Side chains at the interface of a nanobody and a PqqD family protein

A tryptophan on a helix is the landmark of this site on the target, a PqqD family protein from Actinomycetes. The site also takes in other helical residues, several strands and a loop carrying an aspartate. Every structure and outcome described here is computed, and none comes from a measurement.

The target sequence: MATRPDHDLTAQVRPDGYLELYSPRTGRRHRCGPRGTTMWLALQRSDWQPELAADEIAAHLGVDPHSIRCDIHAWLVHFREAGE

The binder, a nanobody numbered sequentially along its chain, starts as: EVQLVESGGGVVQPGGSLRLSCAASGFISLFVPLHWVRQAPGKGPEWVSSIVSVLDYTLYADSVKGRFTISRDNSKNTLYLQMNSLRPEDTALYYCARTVFDDGLFYDEEPYFEYSSQGTLVTVSS

Predicted complex (target, then binder):
Amino acid sequence: MATRPDHDLTAQVRPDGYLELYSPRTGRRHRCGPRGTTMWLALQRSDWQPELAADEIAAHLGVDPHSIRCDIHAWLVHFREAGE
Amino acid sequence: EVQLVESGGGVVQPGGSLRLSCAASGFISLFVPLHWVRQAPGKGPEWVSSIVSVLDYTLYADSVKGRFTISRDNSKNTLYLQMNSLRPEDTALYYCARTVFDDGLFYDEEPYFEYSSQGTLVTVSS
């Protein structure tokens, strides 16, 4: 089960299509590209259940969800680090 | 090598509707954000709307919210803009665009757009 991120972290999808993350605790800002932005959106829609998020992405792409699950877990590591 | 071609522009009275289409001639990853941008005579480009990610997350400029709807049909490789309640200030040449990106998960770089070459003209006049 993936670890839910810090509740203080804020996120906004910018008009260029990229997610921007801000941690008020650290004052840091980070940008995610389109794949990372997709991961965030799917996690939001699944209430931060990575298997459900990966299944949704894979269904839209018409691909085997295994590689999506690997990507989403890697993304969650980077997302947690952005909050720290 | 991926070409974007718009159509659907025309002359319409204020309050009218038009639907713009943008067909791609090659493969576009479903992760790639797609956009509508317009340029009115004598003005710079103005971002109008985007559809982001495979999940079809949509964004709109404040000037068009509630009137315009962006969508896409992946089976036809086509992006759409439904424009309702048109106003004279919507008169512009409309371009579609895609965001150029690396296939990585995270960036610090600013992205840029690849635009269609021609645009489709929308004229709203009484």
């Amino acid at each position: 089960m993936a670890t839910r991120p810090d509740h203080d972290l804020t996120a906004q999808v910018r008009p260029d299509g990229y997610l921007e993350l801000y941690s008020p605790r650290t004052g840091r800002r980070h940008r995610c590209g389109p794949r990372g932005t997709t991961m965030w959106l799917a996690l939001q829609r699944s209430d931060w259940q990575p298997e459900l998020a990966a299944d949704e992405i894979a269904a839209h792409l018409g691909v085997d969800p295994h590689s999506i699950r690997c990507d989403i877990h890697a993304w969650l590591v980077h997302f947690r680090e952005a909050g720290e | 090598e991926v070409q974007l071609v718009e159509s659907g522009g025309g002359v319409v009275q204020p309050g009218g509707s038009l639907r713009l289409s943008c067909a791609a001639s090659g493969f576009i990853s479903l992760f790639v954000p797609l956009h509508w941008v317009r340029q009115a005579p004598g003005k710079g480009p103005e971002w109008v709307s985007s559809i982001v990610s495979v999940l079809d997350y949509t964004l709109y400029a404040d000037s068009v919210k509630g009137r315009f709807t962006i969508s896409r049909d992946n089976s036809k490789n086509t992006l759409y803009l439904q424009m309702n309640s048109l106003r004279p200030e919507d008169t512009a040449l409309y371009y579609c665009a895609r965001t150029v990106f690396d296939d990585g998960l995270f960036y610090d770089e600013e992205p840029y757009f690849e635009y269609s070459s021609q645009g489709t003209l929308v004229t709203v006049s009484s």

Each mutant is made from and compared with the reference, the best design so far.

Problem. Binder Asp103 lies against target Arg35, and binder Pro111 against target Asp16 and Tyr18. What does D103W/P111R do?

Solution. Predicted affinity falls, and the starting design remains the reference. The mutant cannot be placed reliably on the target, so there are no contacts to explain the loss.

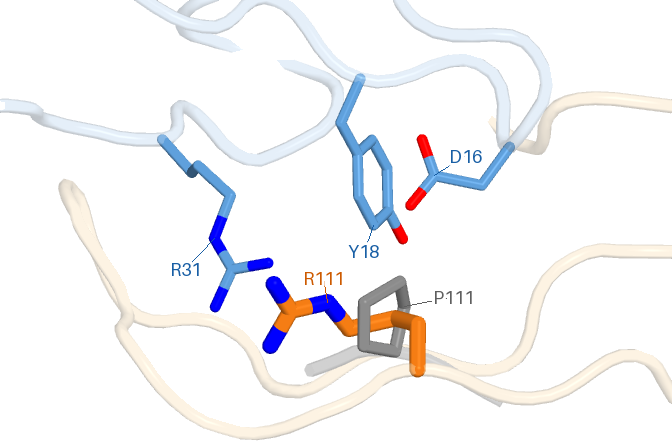
P111R beside target Asp16, Tyr18 and Arg31, with the old side chain gray, the new one orange and the target's residues blue. Here and below, any dashes link polar atoms that lie close in one sampled model; the discussion ignores those that don't recur across predictions.

Problem. Binder Leu59 only grazes target Val13, Arg14 and Pro15. Does L59I make a difference?

Solution. Predicted affinity holds about level, and the reference stays. Isoleucine brushes the same residues, so the branching of this peripheral side chain probably matters little.

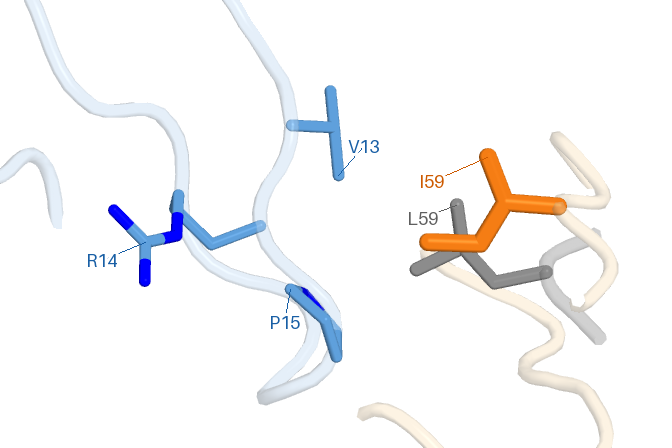
L59I near target Val13, Arg14 and Pro15.

Problem. The ring of binder Phe101 rests on target Tyr18 and Pro34. What happens when F101G removes it?

Solution. The mutant is a better predicted binder and becomes the reference. Gly101 hardly reaches Tyr18, but binder Gly104 gains a backbone hydrogen bond with target Gly33. Less bulk and more flexibility may let the binder's long CDR3 loop settle against the target's main chain.

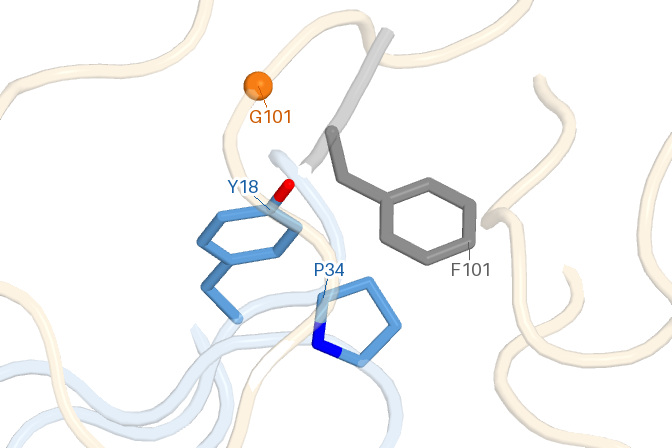
F101G beside target Tyr18 and Pro34.

Problem. Binder Tyr107 shares a backbone hydrogen bond with target Arg31 and touches Cys32 and Gly33, while binder Pro111 meets target Asp16 and Tyr18. How does Y107V/P111M fare?

Solution. Predicted affinity rises, and both replacements enter the reference. Val107 keeps the backbone bond and contacts target Tyr18, Arg31 and Gly33, while Met111 keeps proline's partners. Binder Asp103 gains a backbone bond with target Arg35, and binder Glu110 is no longer close to the like charge of target Asp16. Valine favors an extended backbone, which may suit pairing with a target strand, but neither replacement can be credited alone.

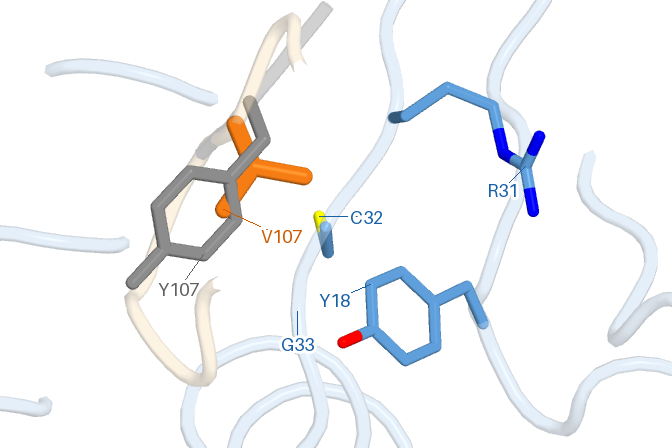
Y107V among target Tyr18, Arg31, Cys32 and Gly33.

Problem. Binder Phe31 sits against target Pro34, Arg35, Thr38 and Leu61, and binder Met111 against target Asp16 and Tyr18. What follows from F31Y/M111P?

Solution. This is a better predicted binder, so the reference now carries Tyr31 and, once again, Pro111. Both positions keep their partners, while binder Glu110 returns near target Asp16 and binder Leu55 leaves target Thr38. These contacts do not explain the gain.

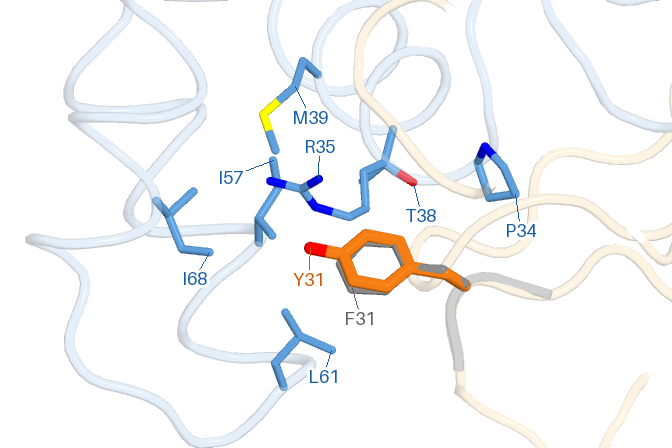
F31Y with its target neighbors, including Pro34, Arg35, Thr38 and Leu61.

Problem. Binder Val107 touches target Tyr18, Arg31 and Gly33 and bonds to the backbone of that arginine. How does V107D compare?

Solution. Predicted affinity falls steeply, and valine stays. Asp107 retains the backbone bond but loses the packing and forms no salt bridge with target Arg31. A carboxylate here probably gives up water with little in return.

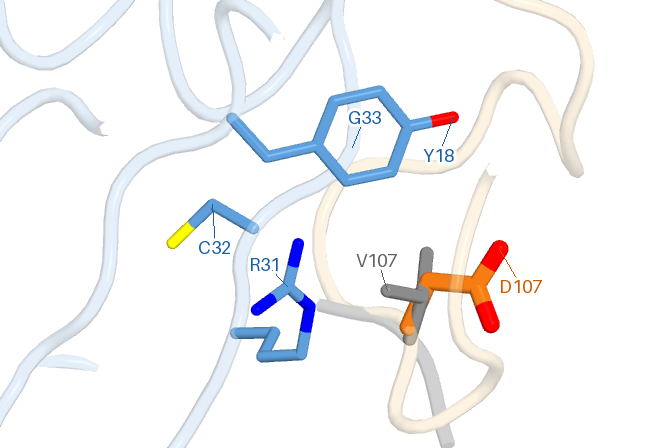
V107D beside target Tyr18, Arg31, Cys32 and Gly33.

Problem. Binder Phe106 lies among target Leu21, His30, Cys32, His78 and the landmark tryptophan, Trp75. What is the effect of F106D?

Solution. The result is a poorer predicted binder, and it is set aside. Asp106 hydrogen-bonds to target His30 and touches His78, but loses Leu21, Cys32 and Trp75. The polar bond apparently cannot repay the loss of a ring buried among nonpolar and aromatic groups.

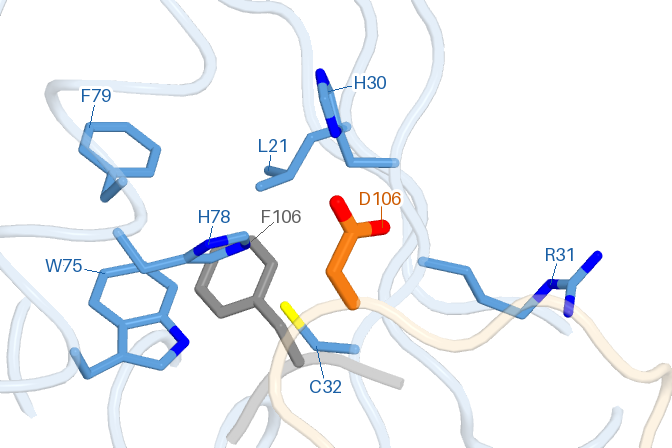
F106D with target residues including Leu21, His30, Cys32, Trp75 and His78.

Problem. Binder Val52 contacts target Val13 and Gly17, and binder Pro111 leans on target Asp16 and Tyr18. Where does V52L/P111G lead?

Solution. Predicted affinity falls, so neither replacement is kept. Leu52 loses Val13, and Gly111 trades proline's packing for a hydrogen bond from its backbone to Asp16. Binder His35, Trp47 and Ser50 all lose interactions with target Pro15, suggesting that one or both replacements disturb the fit around this target loop.

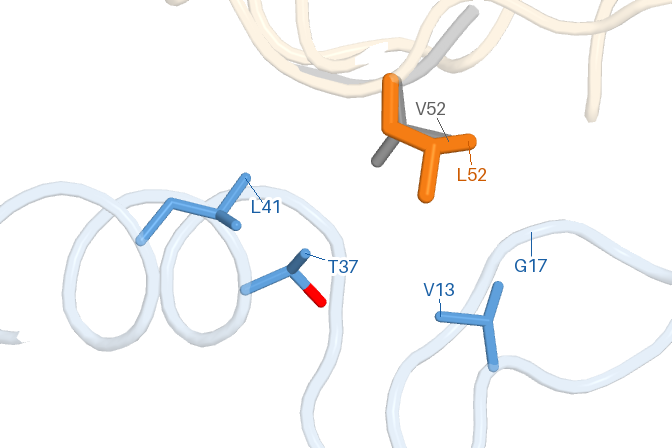
V52L near target Val13, Gly17, Thr37 and Leu41.

Problem. Binder Pro33 meets target Gly17 and Pro34, while binder Phe106 occupies the pocket beside target Trp75. What comes of P33V/F106G?

Solution. The mutant is a far poorer predicted binder, and the reference stands. Val33 keeps proline's partners, but Gly106 only skims target Arg31 and His78, and hydrogen bonds to target Pro15 and Thr38 disappear elsewhere. The emptied pocket is a likely cost, though losing proline's rigidity may contribute.

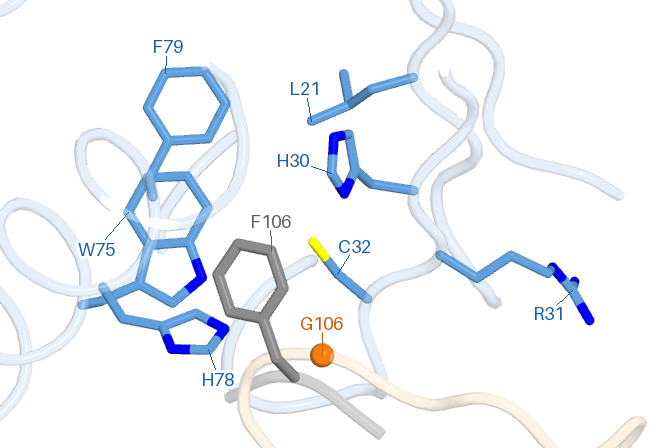
F106G with target residues including Leu21, His30, Trp75 and His78.

Problem. Binder Phe106 reaches target Leu21, His30, Cys32, Trp75 and His78. Glutamate is longer than aspartate, so how does F106E do?

Solution. Predicted affinity falls, and phenylalanine stays. Glu106 hydrogen-bonds to target His30 and His78 and touches Phe79, yet misses Leu21, Cys32 and Trp75. As with aspartate, engaging the histidines seems a poor exchange for filling the pocket.

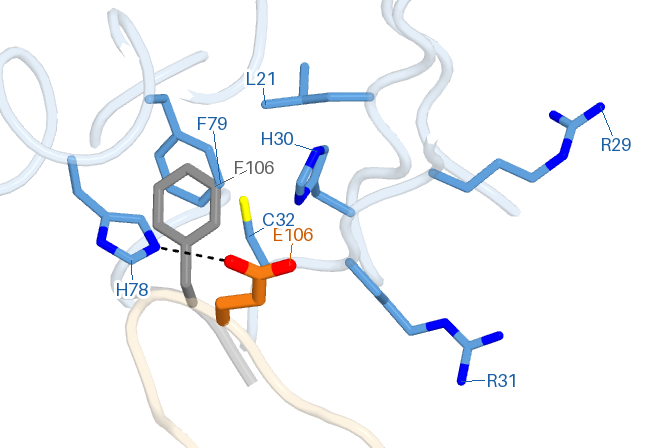
F106E with target residues including His30, His78 and Phe79.

Problem. Binder Thr99 hydrogen-bonds to the backbone of target Asp16 and touches Tyr18. What does T99H bring?

Solution. It gives a poorer predicted binder and is not carried forward. His99 keeps the bond and presses against Asp16, but loses Tyr18. Compact threonine may be better shaped to serve both target residues at once.

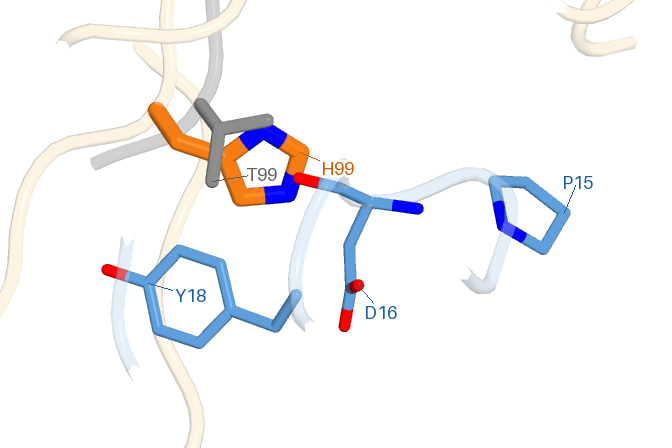
T99H beside target Pro15, Asp16 and Tyr18.

Problem. Binder Leu30 touches target Leu61, and binder Tyr31 spans target Pro34, Arg35, Thr38 and Leu61. What should we expect of L30I/Y31R?

Solution. Predicted affinity is about the same, and the reference is unchanged. Ile30 merely brushes target His60, and the new arginine scarcely reaches target Pro34 and Leu61. Contacts gained elsewhere, including a hydrogen bond from the backbone of binder Gly101 to target Tyr18, may compensate.

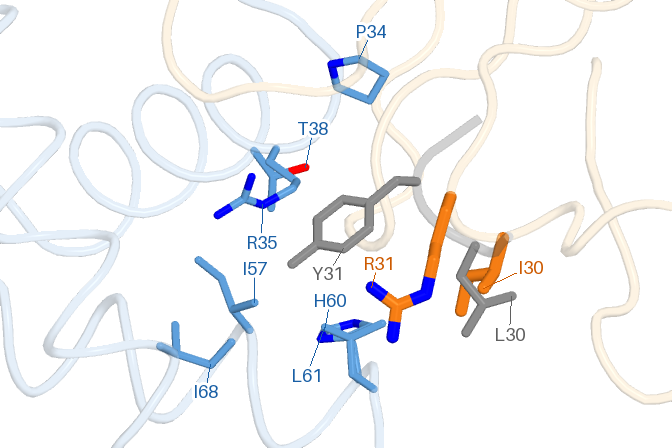
L30I/Y31R with target residues including Pro34, Arg35, His60 and Leu61.

Problem. The ring of binder Tyr31 covers target Pro34, Arg35, Thr38 and Leu61. What if Y31W enlarges it?

Solution. The mutant is a comparable predicted binder, so tyrosine remains. Trp31 meets the same target residues, and its extra surface seems to bring no net benefit.

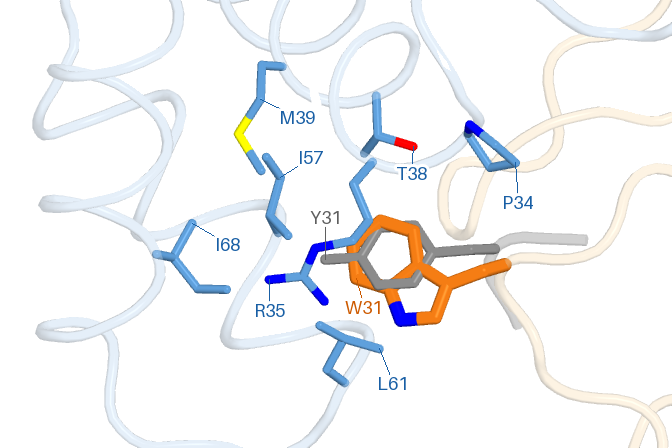
Y31W with target residues including Pro34, Arg35, Thr38 and Leu61.

Problem. Binder Leu55 lies against the target's helices at Leu41, Ala42, Glu56 and His60, and binder Gly104 makes backbone hydrogen bonds with target Gly33 and Gly36. How does L55W/G104R turn out?

Solution. Predicted affinity falls, and the pair is dropped. Trp55 reaches more of the helices and hydrogen-bonds to target Glu56, but Arg104 loses the bond to Gly36, and binder Asp103 loses its backbone bond with target Arg35. The loop may need glycine's freedom, although the replacements are not tested separately.

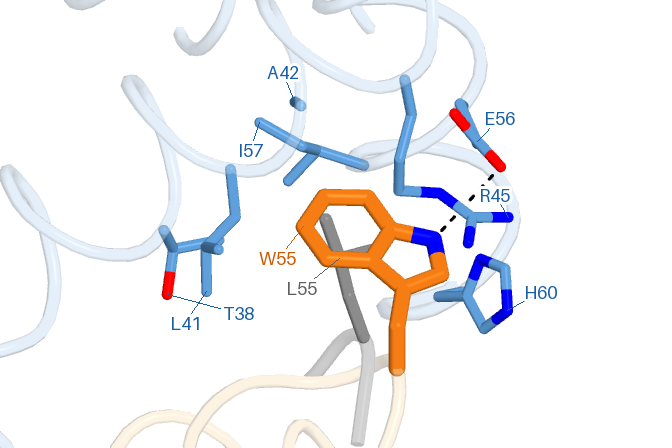
L55W with target residues including Leu41, Arg45, Glu56 and His60.

Problem. Binder Leu105 contacts target Arg35, Gly36, Ala74 and Trp75, and binder Phe106 fills the adjoining pocket. What does L105V/F106N do?

Solution. A poorer predicted binder results, leaving the reference in place. Val105 touches target Trp75 and His78, while Asn106 offers only a hydrogen bond to target His30. Reduced hydrophobic cover from the pair is a plausible cause.

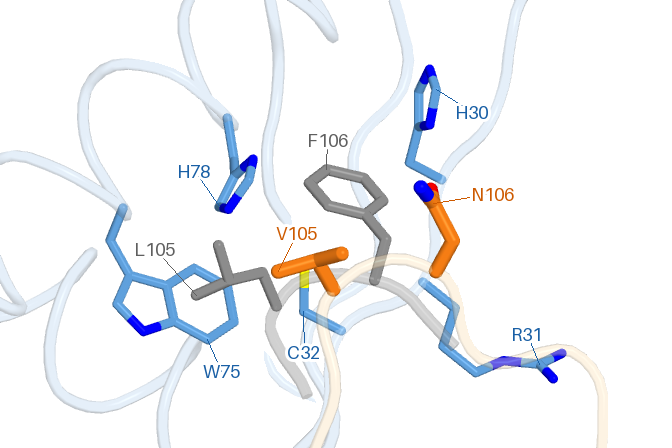
L105V/F106N near target His30, Arg31, Cys32, Trp75 and His78, with the old binder laid onto the new pose.

Problem. Binder Val52 rests on target Val13 and Gly17, and binder Phe106 on target Trp75 and its neighbors. What is the outcome of V52I/F106G?

Solution. Predicted affinity falls, and the reference holds. Ile52 makes only glancing contact with target Val13, Gly17, Thr37 and Thr38, and Gly106 vacates the pocket. The loss fits the other replacements of Phe106, though isoleucine may share the blame.

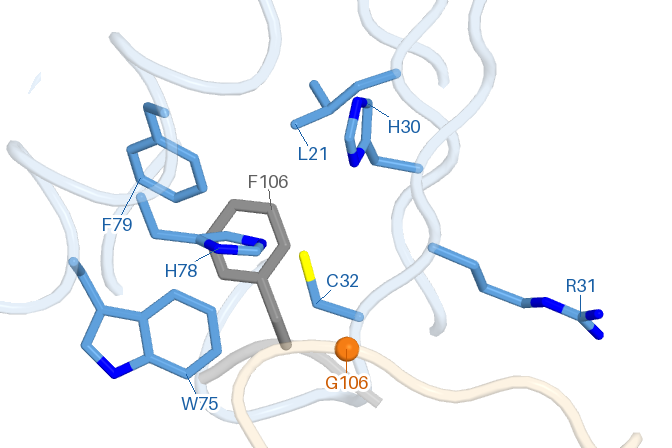
F106G with target residues including His30, Arg31, Trp75 and His78.

The best design of the series carries F31Y/F101G/Y107V and is a far better predicted binder than the start. Its sequence: EVQLVESGGGVVQPGGSLRLSCAASGFISLYVPLHWVRQAPGKGPEWVSSIVSVLDYTLYADSVKGRFTISRDNSKNTLYLQMNSLRPEDTALYYCARTVGDDGLFVDEEPYFEYSSQGTLVTVSS

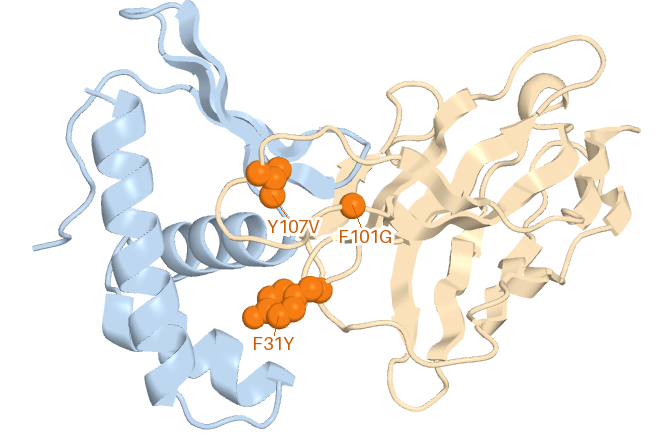
The whole final complex, with the target pale blue, the binder pale orange and the side chains that differ from the start as orange spheres.

What, then, does this target want from a binder? The predictions favor a CDR3 loop lying close along the target's main chain, with backbone hydrogen bonds from binder Asp103, Gly104 and Val107. Glycine is preferred to phenylalanine at binder position 101, and the compact, nonpolar valine is strongly preferred to aspartate at 107. Around target Trp75 they favor the hydrophobic pair of binder Leu105 and Phe106: every mutant lacking that ring is a poorer predicted binder, even when it gains hydrogen bonds to the target's histidines.

Along target Val13 to Tyr18, the favored design keeps compact side chains at binder Val52, Thr99 and Pro111, though only Thr99 is tested alone. Binder Leu55 and Tyr31 cover the target's helices, with some latitude at position 31, as there is at the peripheral position 59. The predictions advise against acidic side chains at binder positions 106 and 107, histidine at 99 and, more tentatively, added bulk that costs the loop its backbone hydrogen bonds.